User: The target is the co-chaperone DjlA N-terminal domain-containing protein from Synechococcus.

Target sequence: METGTAFAAIALAAVASDGVCTREEARALRRELEFRYPYTHMDESAMGTLFDQLLRRIREDGHGDLLTEAAGALDHQQQLTAFAVACNLVRSDYRTTPEEEAFLEDLARAMDLDAADRKTIPHVLTILYRDALQPHPASTGTAG

Starting nanobody, numbered sequentially: EVQLVESGGGLVQAGGSLRLSCVASGIDIDKKYMAWYRQPPGNERDWVATIDDDDTNYADSVKGRFTVSRDNAKNTLYLQMNSLEPEDTATYYCWDFAEDIWGQGTLVTVSS

Predicted starting complex, target first:
């Protein structure tokens, strides 16, 4: 598997992890790829063909074998980038579903990521996408 | 070039039925991940239904009333809409995930 196919496979599997891939998720996937080498050198037809092939593979085999093969095609720096992109793509509604958590665990395992990277990468993304300011509570809330 | 062209919209009485067509050219729709969306007047575009190979999913508001299907011989995706309600009034769009394209849409108006 070529590295460009491998990286796209991981990103696509992230947006497909809950079984329904919305147009909003398809747009998010493209934003993650469109400014990165090698996708800056690919036209729309080539990207479409790549996504069709990867979707068929996920449908037929599930994401597990695809993630293992894709992780094996990437070096460690590329794996970290792919993991960060996958983490960002599953955060579309500020919540991570059980399916999305399972996907990220499977991906981290396929890449043999150490505990520091597994914790640090999602944590930094959480920090990056907080609201700029926290709204003032209407009253002093009581945490139970 | 890849194109999707929706048709089959029109004016229909509440309780009626319509079948929308989405004819594809420049791609083969066999086994593709495709969807129907709709945009009610003055509102944002809403997801309606998805088909991935033979696996279908529907928005709660249309479950049991709408059916998505494809005819590979005609390279056409269908949306069968039954028991139509005034709330179903919208422009309906066919969408292809891999190409991230849709057509111009077809207007469905459901009168009470």
């Amino acid at each position: 598997m070529e590295t460009g196919t491998a990286f796209a496979a991981i990103a696509l599997a992230a947006v497909a992890s809950d079984g329904v891939c919305t147009r909003e998720e398809a747009r998010a996937l493209r934003r993650e790829l469109e400014f990165r080498y090698p996708y800056t050198h690919m036209d729309e037809s080539a990207m479409g063909t790549l996504f069709d092939q990867l979707l068929r593979r996920i449908r037929e085999d599930g994401h597990g074998d695809l993630l293992t093969e894709a992780a094996g095609a990437l070096d460690h720096q590329q794996q970290l980038t792919a993991f960060a992109v996958a983490c960002n793509l599953v955060r579309s509604d500020y919540r991570t579903t059980p399916e999305e958590e399972a996907f990220l665990e499977d991906l981290a395992r396929a890449m043999d990521l150490d505990a520091a990277d597994r914790k640090t990468i999602p944590h930094v993304l959480t920090i990056l996408y907080r609201d700029a300011l926290q709204p003032h509570p209407a009253s002093t809330g009581t945490a139970g | 070039e890849v194109q999707l062209v929706e048709s089959g919209g029109g004016l229909v009485q509440a309780g009626g039925s319509l079948r929308l067509s989405c004819v594809a050219s420049g791609i083969d729709i066999d086994k593709k991940y495709m969807a129907w969306y709709r945009q009610p007047p003055g509102n944002e575009r809403d997801w309606v239904a998805t088909i991935d190979d033979d696996d279908t999913n529907y928005a709660d508001s249309v479950k049991g009333r709408f059916t998505v299907s494809r005819d590979n011989a005609k390279n056409t995706l269908y949306l069968q809409m039954n028991s139509l309600e005034p709330e179903d009034t919208a422009t309906y769009y066919c969408w292809d995930f891999a190409e991230d394209i849709w057509g111009q849409g077809t207007l469905v108006t459901v009168s009470s």

All structures and outcomes here are computed, and none has been measured. What does D52→K + D53→E in the binder's CDR2 do?

Model: It is predicted to be deleterious. The binder's D52 forms a salt bridge with target R59, and its D53 rests against the same arginine. The variant has no reliable pose. A lysine facing R59 may turn attraction into repulsion, though the two substitutions cannot be judged separately.

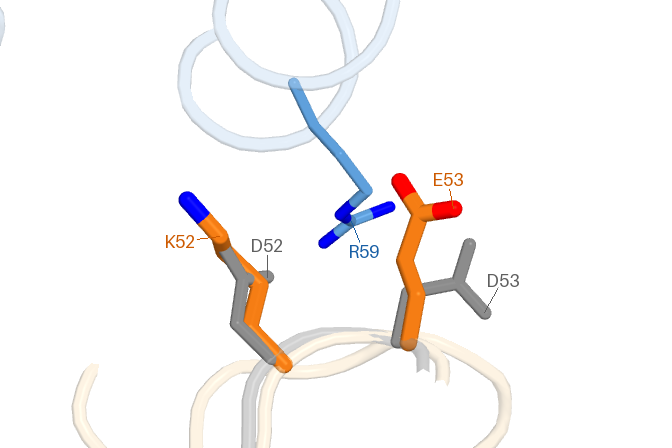
D52→K + D53→E overlaid on the baseline pose near target R59, with old side chains gray, new ones orange and target residues blue. Dashes in these pictures mark polar contacts in a single prediction; the description keeps to bonds found in a majority of the models.

User: What about Y33→R in CDR1?

Model: This is predicted to be neutral, so the baseline stays. Tyrosine lies against target C21 and L55 and hydrogen-bonds to the C21 backbone. Arginine keeps the packing but loses that bond, while the binder's N57 gains one to the backbone of target G19, which may compensate.

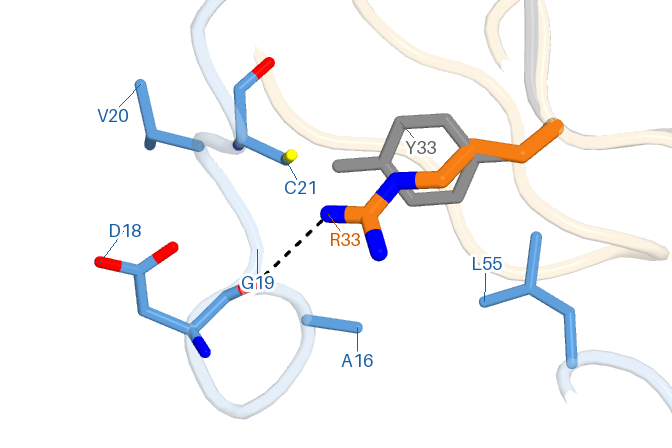
Y33→R beside target G19, V20, C21 and L55.

User: And F97→A in CDR3?

Model: The variant is expected to be a weaker binder. Phenylalanine sits among target L12, C21, A26 and L55, and its backbone hydrogen-bonds to target R30. With alanine, the placement becomes uncertain. A methyl group probably covers too little of this hydrophobic patch.

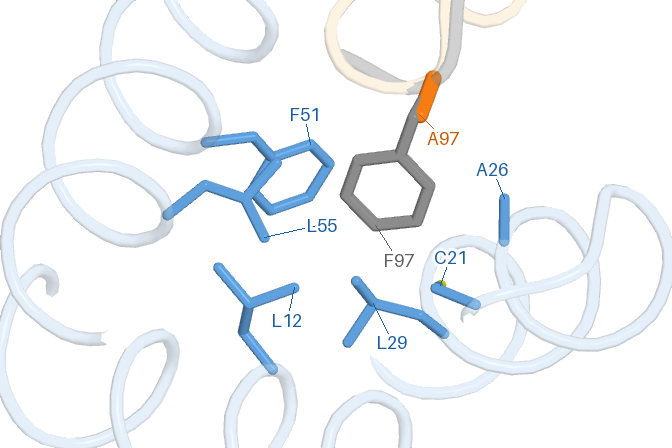
F97→A overlaid on the baseline pose among target L12, C21, A26 and L55.

User: How does E99→R in CDR3 fare?

Model: Computed binding goes up sharply, and this becomes the baseline. Glutamate sits close to the target's D52, negative charge against negative charge. Arginine forms a salt bridge with that aspartate and also touches target G48. Replacing repulsion with attraction likely explains the gain, even though the binder's D100 stops leaning on target R30.

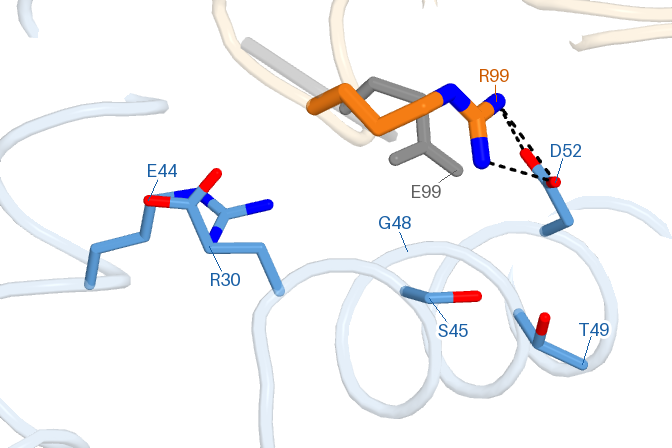
E99→R near target G48, T49 and D52.

User: With R99 in place, what does M34→I in CDR1 do?

Model: It is predicted to be tolerated, with no clear gain, and is not kept. Neither methionine nor isoleucine makes lasting contact with the target. The binder's D100 regains its packing against target R30, to little apparent effect.

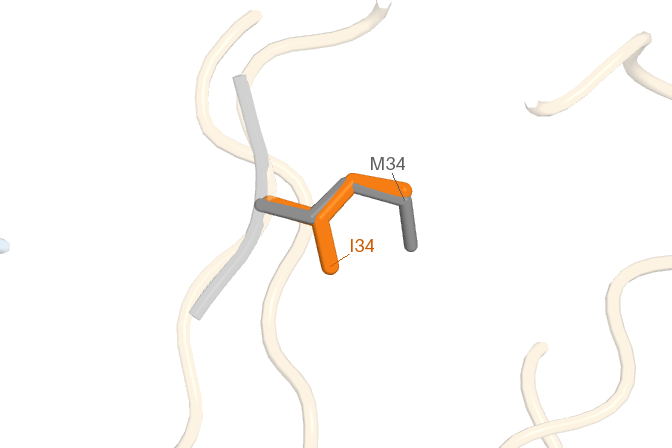
M34→I, with no target residue close enough to be drawn.

User: What about K31→R + F97→M, in CDR1 and CDR3?

Model: Computed binding is essentially unchanged, and the baseline stays. The backbone hydrogen bond from the binder's K31 to target R59 disappears, and the new arginine sits near the like charge of target R56. Methionine still touches target C21 and A26 but loses L12 and L55. These contacts look poorer, so they do not explain the even result.

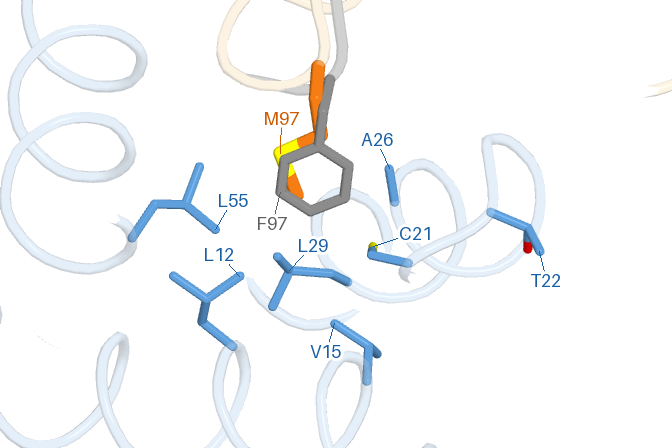
F97→M among target L12, C21, A26 and L55.

User: And Y33→F?

Model: That is predicted to be damaging. The ring still lies against target C21 and L55, but without the hydroxyl its hydrogen bond to the C21 backbone is gone. The backbone of the binder's F97 picks up a bond to target R30. Since arginine at 33 also loses the C21 bond and is tolerated, that loss is not the whole explanation. The position may prefer a side chain with a polar end beside the target's loop.

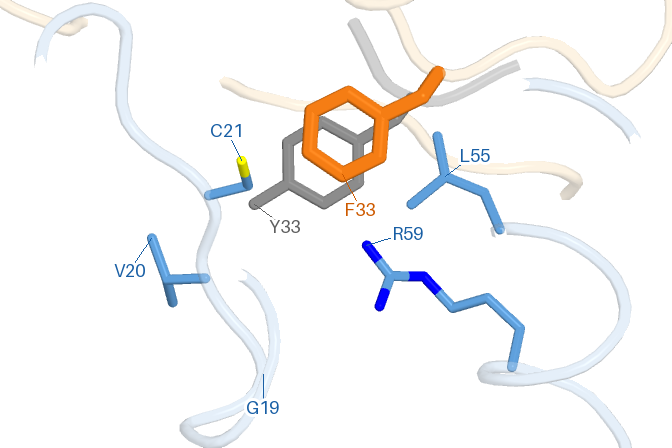
Y33→F beside target G19, V20, C21 and L55.

User: What happens with D52→E in the binder?

Model: The substitution is predicted to be neutral and is not carried forward. Glutamate preserves the salt bridge with target R59 and adds packing against it, while the binder's K31 loses its backbone bond to that residue. Either acidic side chain seems to serve.

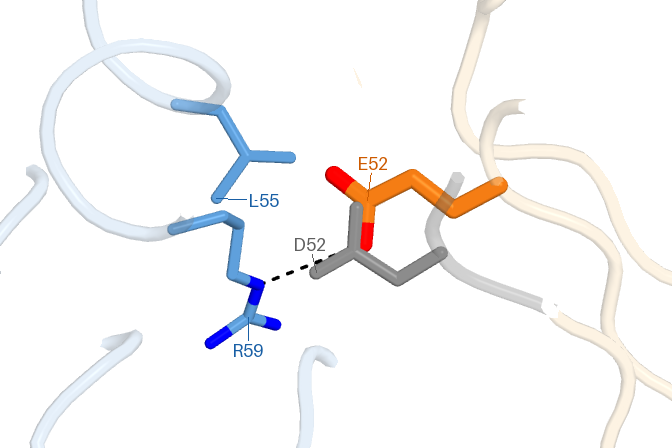
D52→E near target L55 and R59.

User: What about A98→Y in CDR3?

Model: Computed binding goes down steeply. Alanine nestles against target G48, with its backbone hydrogen-bonded to target R30. The tyrosine variant cannot be placed with confidence. There is probably no room for an aromatic ring so close to the target's helix.

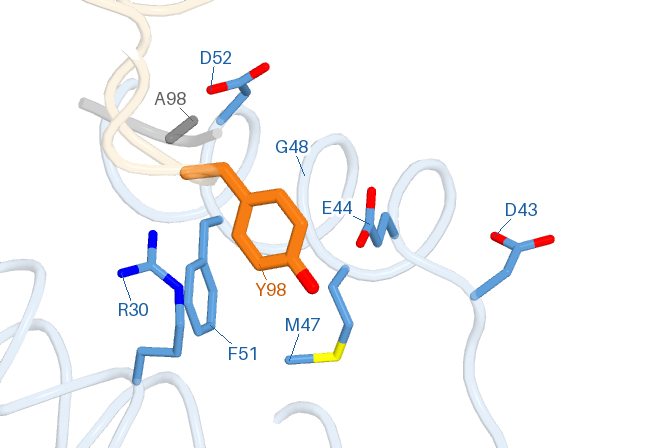
A98→Y near target R30, G48, F51 and D52.

User: And A98→S?

Model: This is predicted to be beneficial, and S98 joins R99 in the baseline. Serine keeps alanine's contacts with target G48 and R30, and adds hydrogen bonding to both the side chain and the backbone of the target's D52. It seems small enough to fit while offering a useful hydroxyl. The binder's D96 now lies near that same aspartate, but the like charges do not cancel the gain.

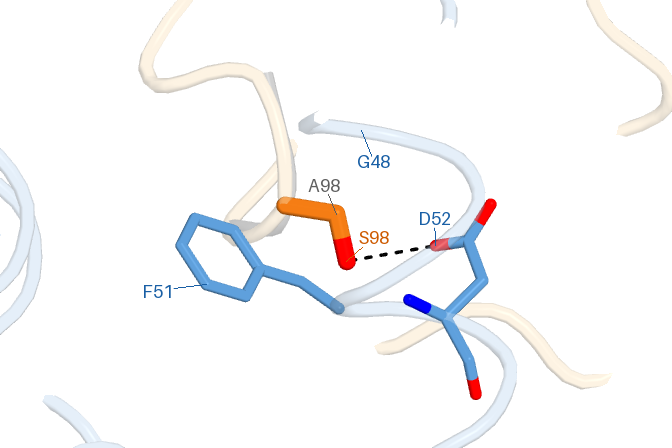
A98→S beside target G48, F51 and D52.

User: How does the binder do with Y33→S + D52→R?

Model: It is expected to be a weaker binder. Serine only grazes target C21 and L55 and loses tyrosine's bond to the C21 backbone. Arginine gives up the salt bridge with target R59, instead touching target G19 and C21 and hydrogen-bonding to the backbone of target A16. The binder's N57 also meets target V20. The new contacts apparently fall short of the lost ones, but neither substitution can be blamed alone.

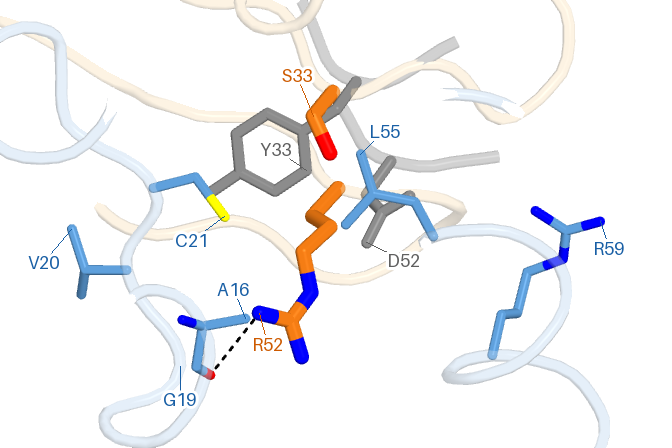
Y33→S + D52→R near target A16, G19, C21, L55 and R59.

User: What does D52→Q in the binder do on its own?

Model: It is predicted to be strongly deleterious. Glutamine still rests against target R59 and hydrogen-bonds to the backbone of target L55, but cannot form aspartate's salt bridge. The binder's D55 takes up a bridge with R59, and its F97 gains a backbone bond to target R30, without rescuing the variant. As the similarly sized glutamate is tolerated, the negative charge at 52 is probably what matters.

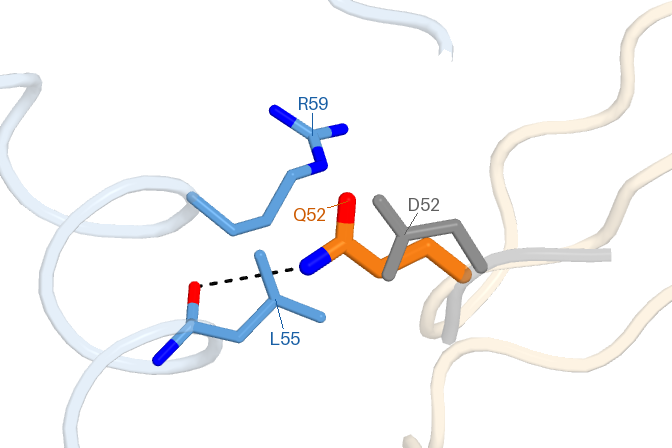
D52→Q near target L55 and R59.

User: And F97→R?

Model: Computed binding goes down by a wide margin. Phenylalanine's contacts with target L12, C21, A26 and L55 give way to a complex with no dependable pose. Burying a charged group among these largely nonpolar side chains is likely to be costly.

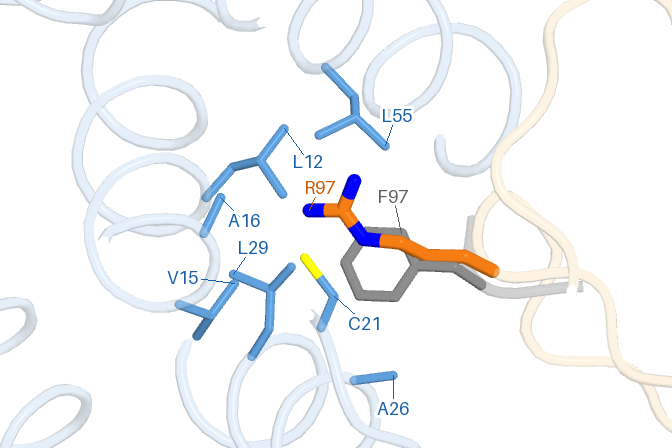
F97→R overlaid on the baseline pose among target L12, C21, A26 and L55.

User: What about F97→W + S98→H?

Model: The pair is predicted to be severely damaging. In the baseline, F97 fills the hydrophobic patch and S98 hydrogen-bonds to the target's D52, whereas the variant has no settled arrangement on the target. Both new side chains are larger, so crowding is plausible, but it could come from either or both.

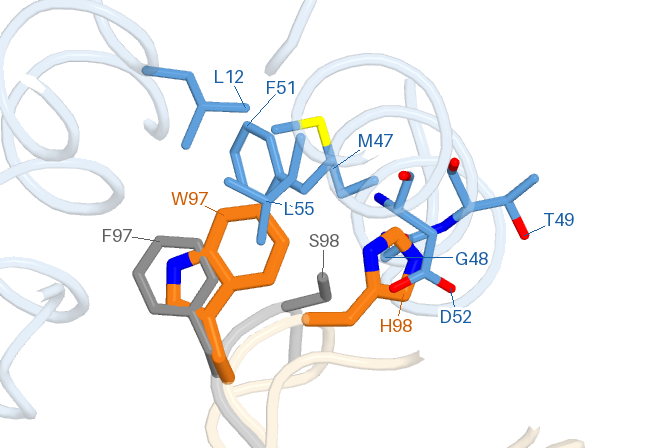
F97→W + S98→H overlaid on the baseline pose near target L12, G48, F51, D52 and L55.

User: How does S98→Q fare?

Model: This variant is expected to be a much weaker binder. Serine fits closely against target G48 and D52, while glutamine leaves the binding pose unresolved. Glutamine can form hydrogen bonds too, so its length is the likelier problem, in line with the tyrosine result.

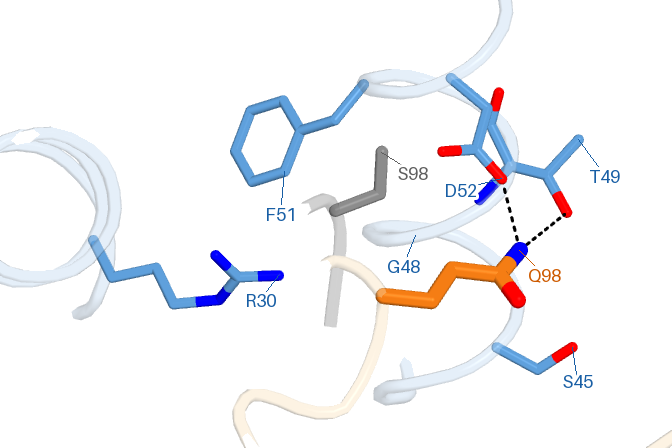
S98→Q overlaid on the baseline pose near target R30, G48, F51 and D52.

User: And S98→T?

Model: Computed binding goes down markedly. Threonine keeps the backbone bond to target R30 and a hydrogen bond to the target's D52, but loses the bond to that aspartate's backbone. Its packing shifts from target G48 to F51 and D52, and the binder's K32 no longer rests against that aspartate. The site appears so tight that even an extra methyl group disturbs the fit.

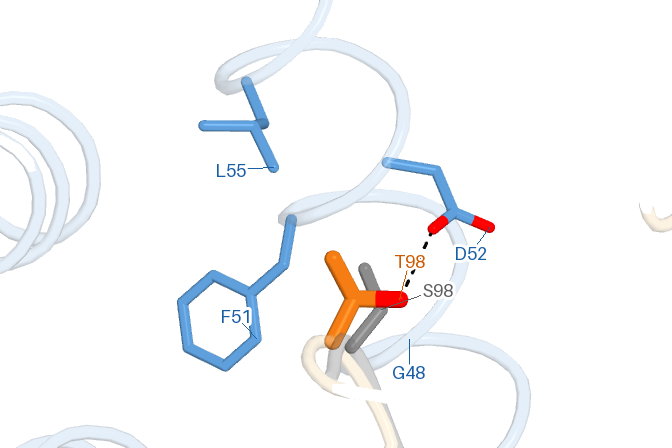
S98→T beside target G48, F51, D52 and L55.

User: What does D53→G + F97→L do?

Model: Together they are predicted to be advantageous, and both enter the baseline. Binder position 53 only brushes target R59, before and after. Leucine retains contact with target C21, A26 and L55, loses L12, and makes a backbone hydrogen bond to target R30. The binder's W47 and N57 now touch target V20. A smaller hydrophobic residue or a more flexible CDR2 may let the binder settle against the target's loop, but neither substitution is tested alone.

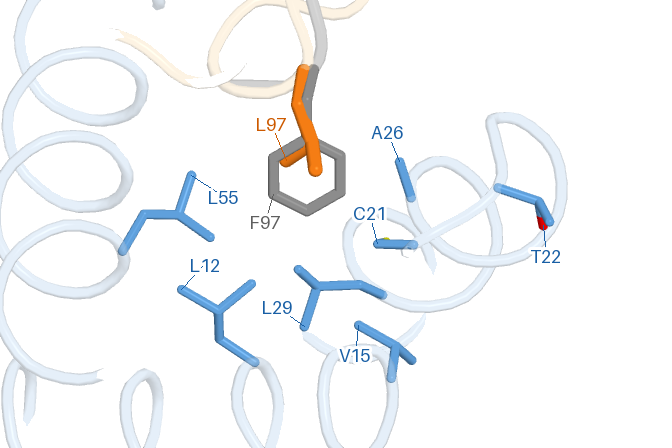
F97→L among target L12, C21, A26 and L55.

User: What about D52→Y in the binder?

Model: It is predicted to be highly deleterious. Tyrosine lies against target L55 and R59 and hydrogen-bonds to their backbones, but aspartate's salt bridge with R59 is lost, and the binder's D55 pairs with that arginine instead. The binder's K31 also loses its bond to R59, while its K32 loses a salt bridge and its S98 a hydrogen bond, both with the target's D52. The bulky, uncharged ring seems to unsettle contacts well beyond its own.

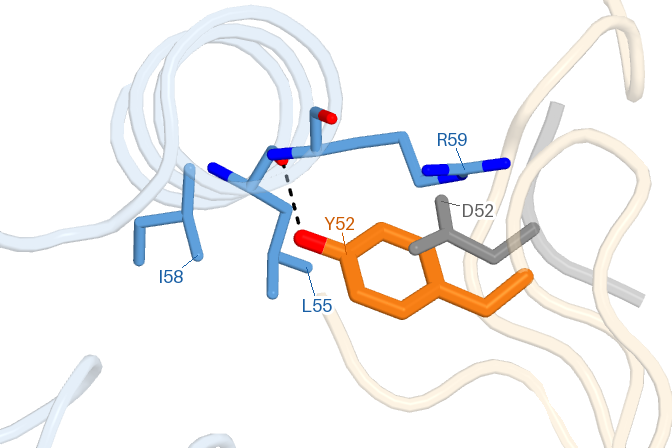
D52→Y near target L55, I58 and R59.

User: Which design comes out best overall?

Model: The baseline carrying D53→G + F97→L + A98→S + E99→R. It is expected to be a much stronger binder than the starting nanobody, and its interface is modelled with confidence.

Final sequence: EVQLVESGGGLVQAGGSLRLSCVASGIDIDKKYMAWYRQPPGNERDWVATIDGDDTNYADSVKGRFTVSRDNAKNTLYLQMNSLEPEDTATYYCWDLSRDIWGQGTLVTVSS

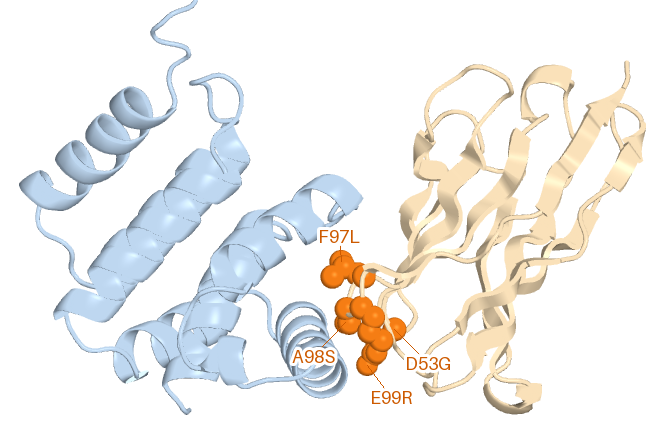
The final complex, with the target pale blue, the binder pale orange and the side chains that differ from the start as orange spheres.

User: What does this target want from a binder?

Model: The predictions favor complementary charges around a snug hydrophobic contact. The target's D52 is best met by arginine at binder 99 and serine at 98, alongside the salt bridge from the binder's K32. Target R59 calls for aspartate or glutamate at binder 52. The patch formed by target C21, A26 and L55 suits a medium to large hydrophobic residue at 97, either phenylalanine or, in the company of G53, leucine. At 33, tyrosine or arginine works beside the target's loop. The binder's Y37, W95, D100 and W102 engage target R23, though their importance is untested.

The predictions argue against an acidic residue at binder 99, anything larger than serine at 98, alanine or arginine at 97, phenylalanine at 33, and losing the negative charge at binder 52.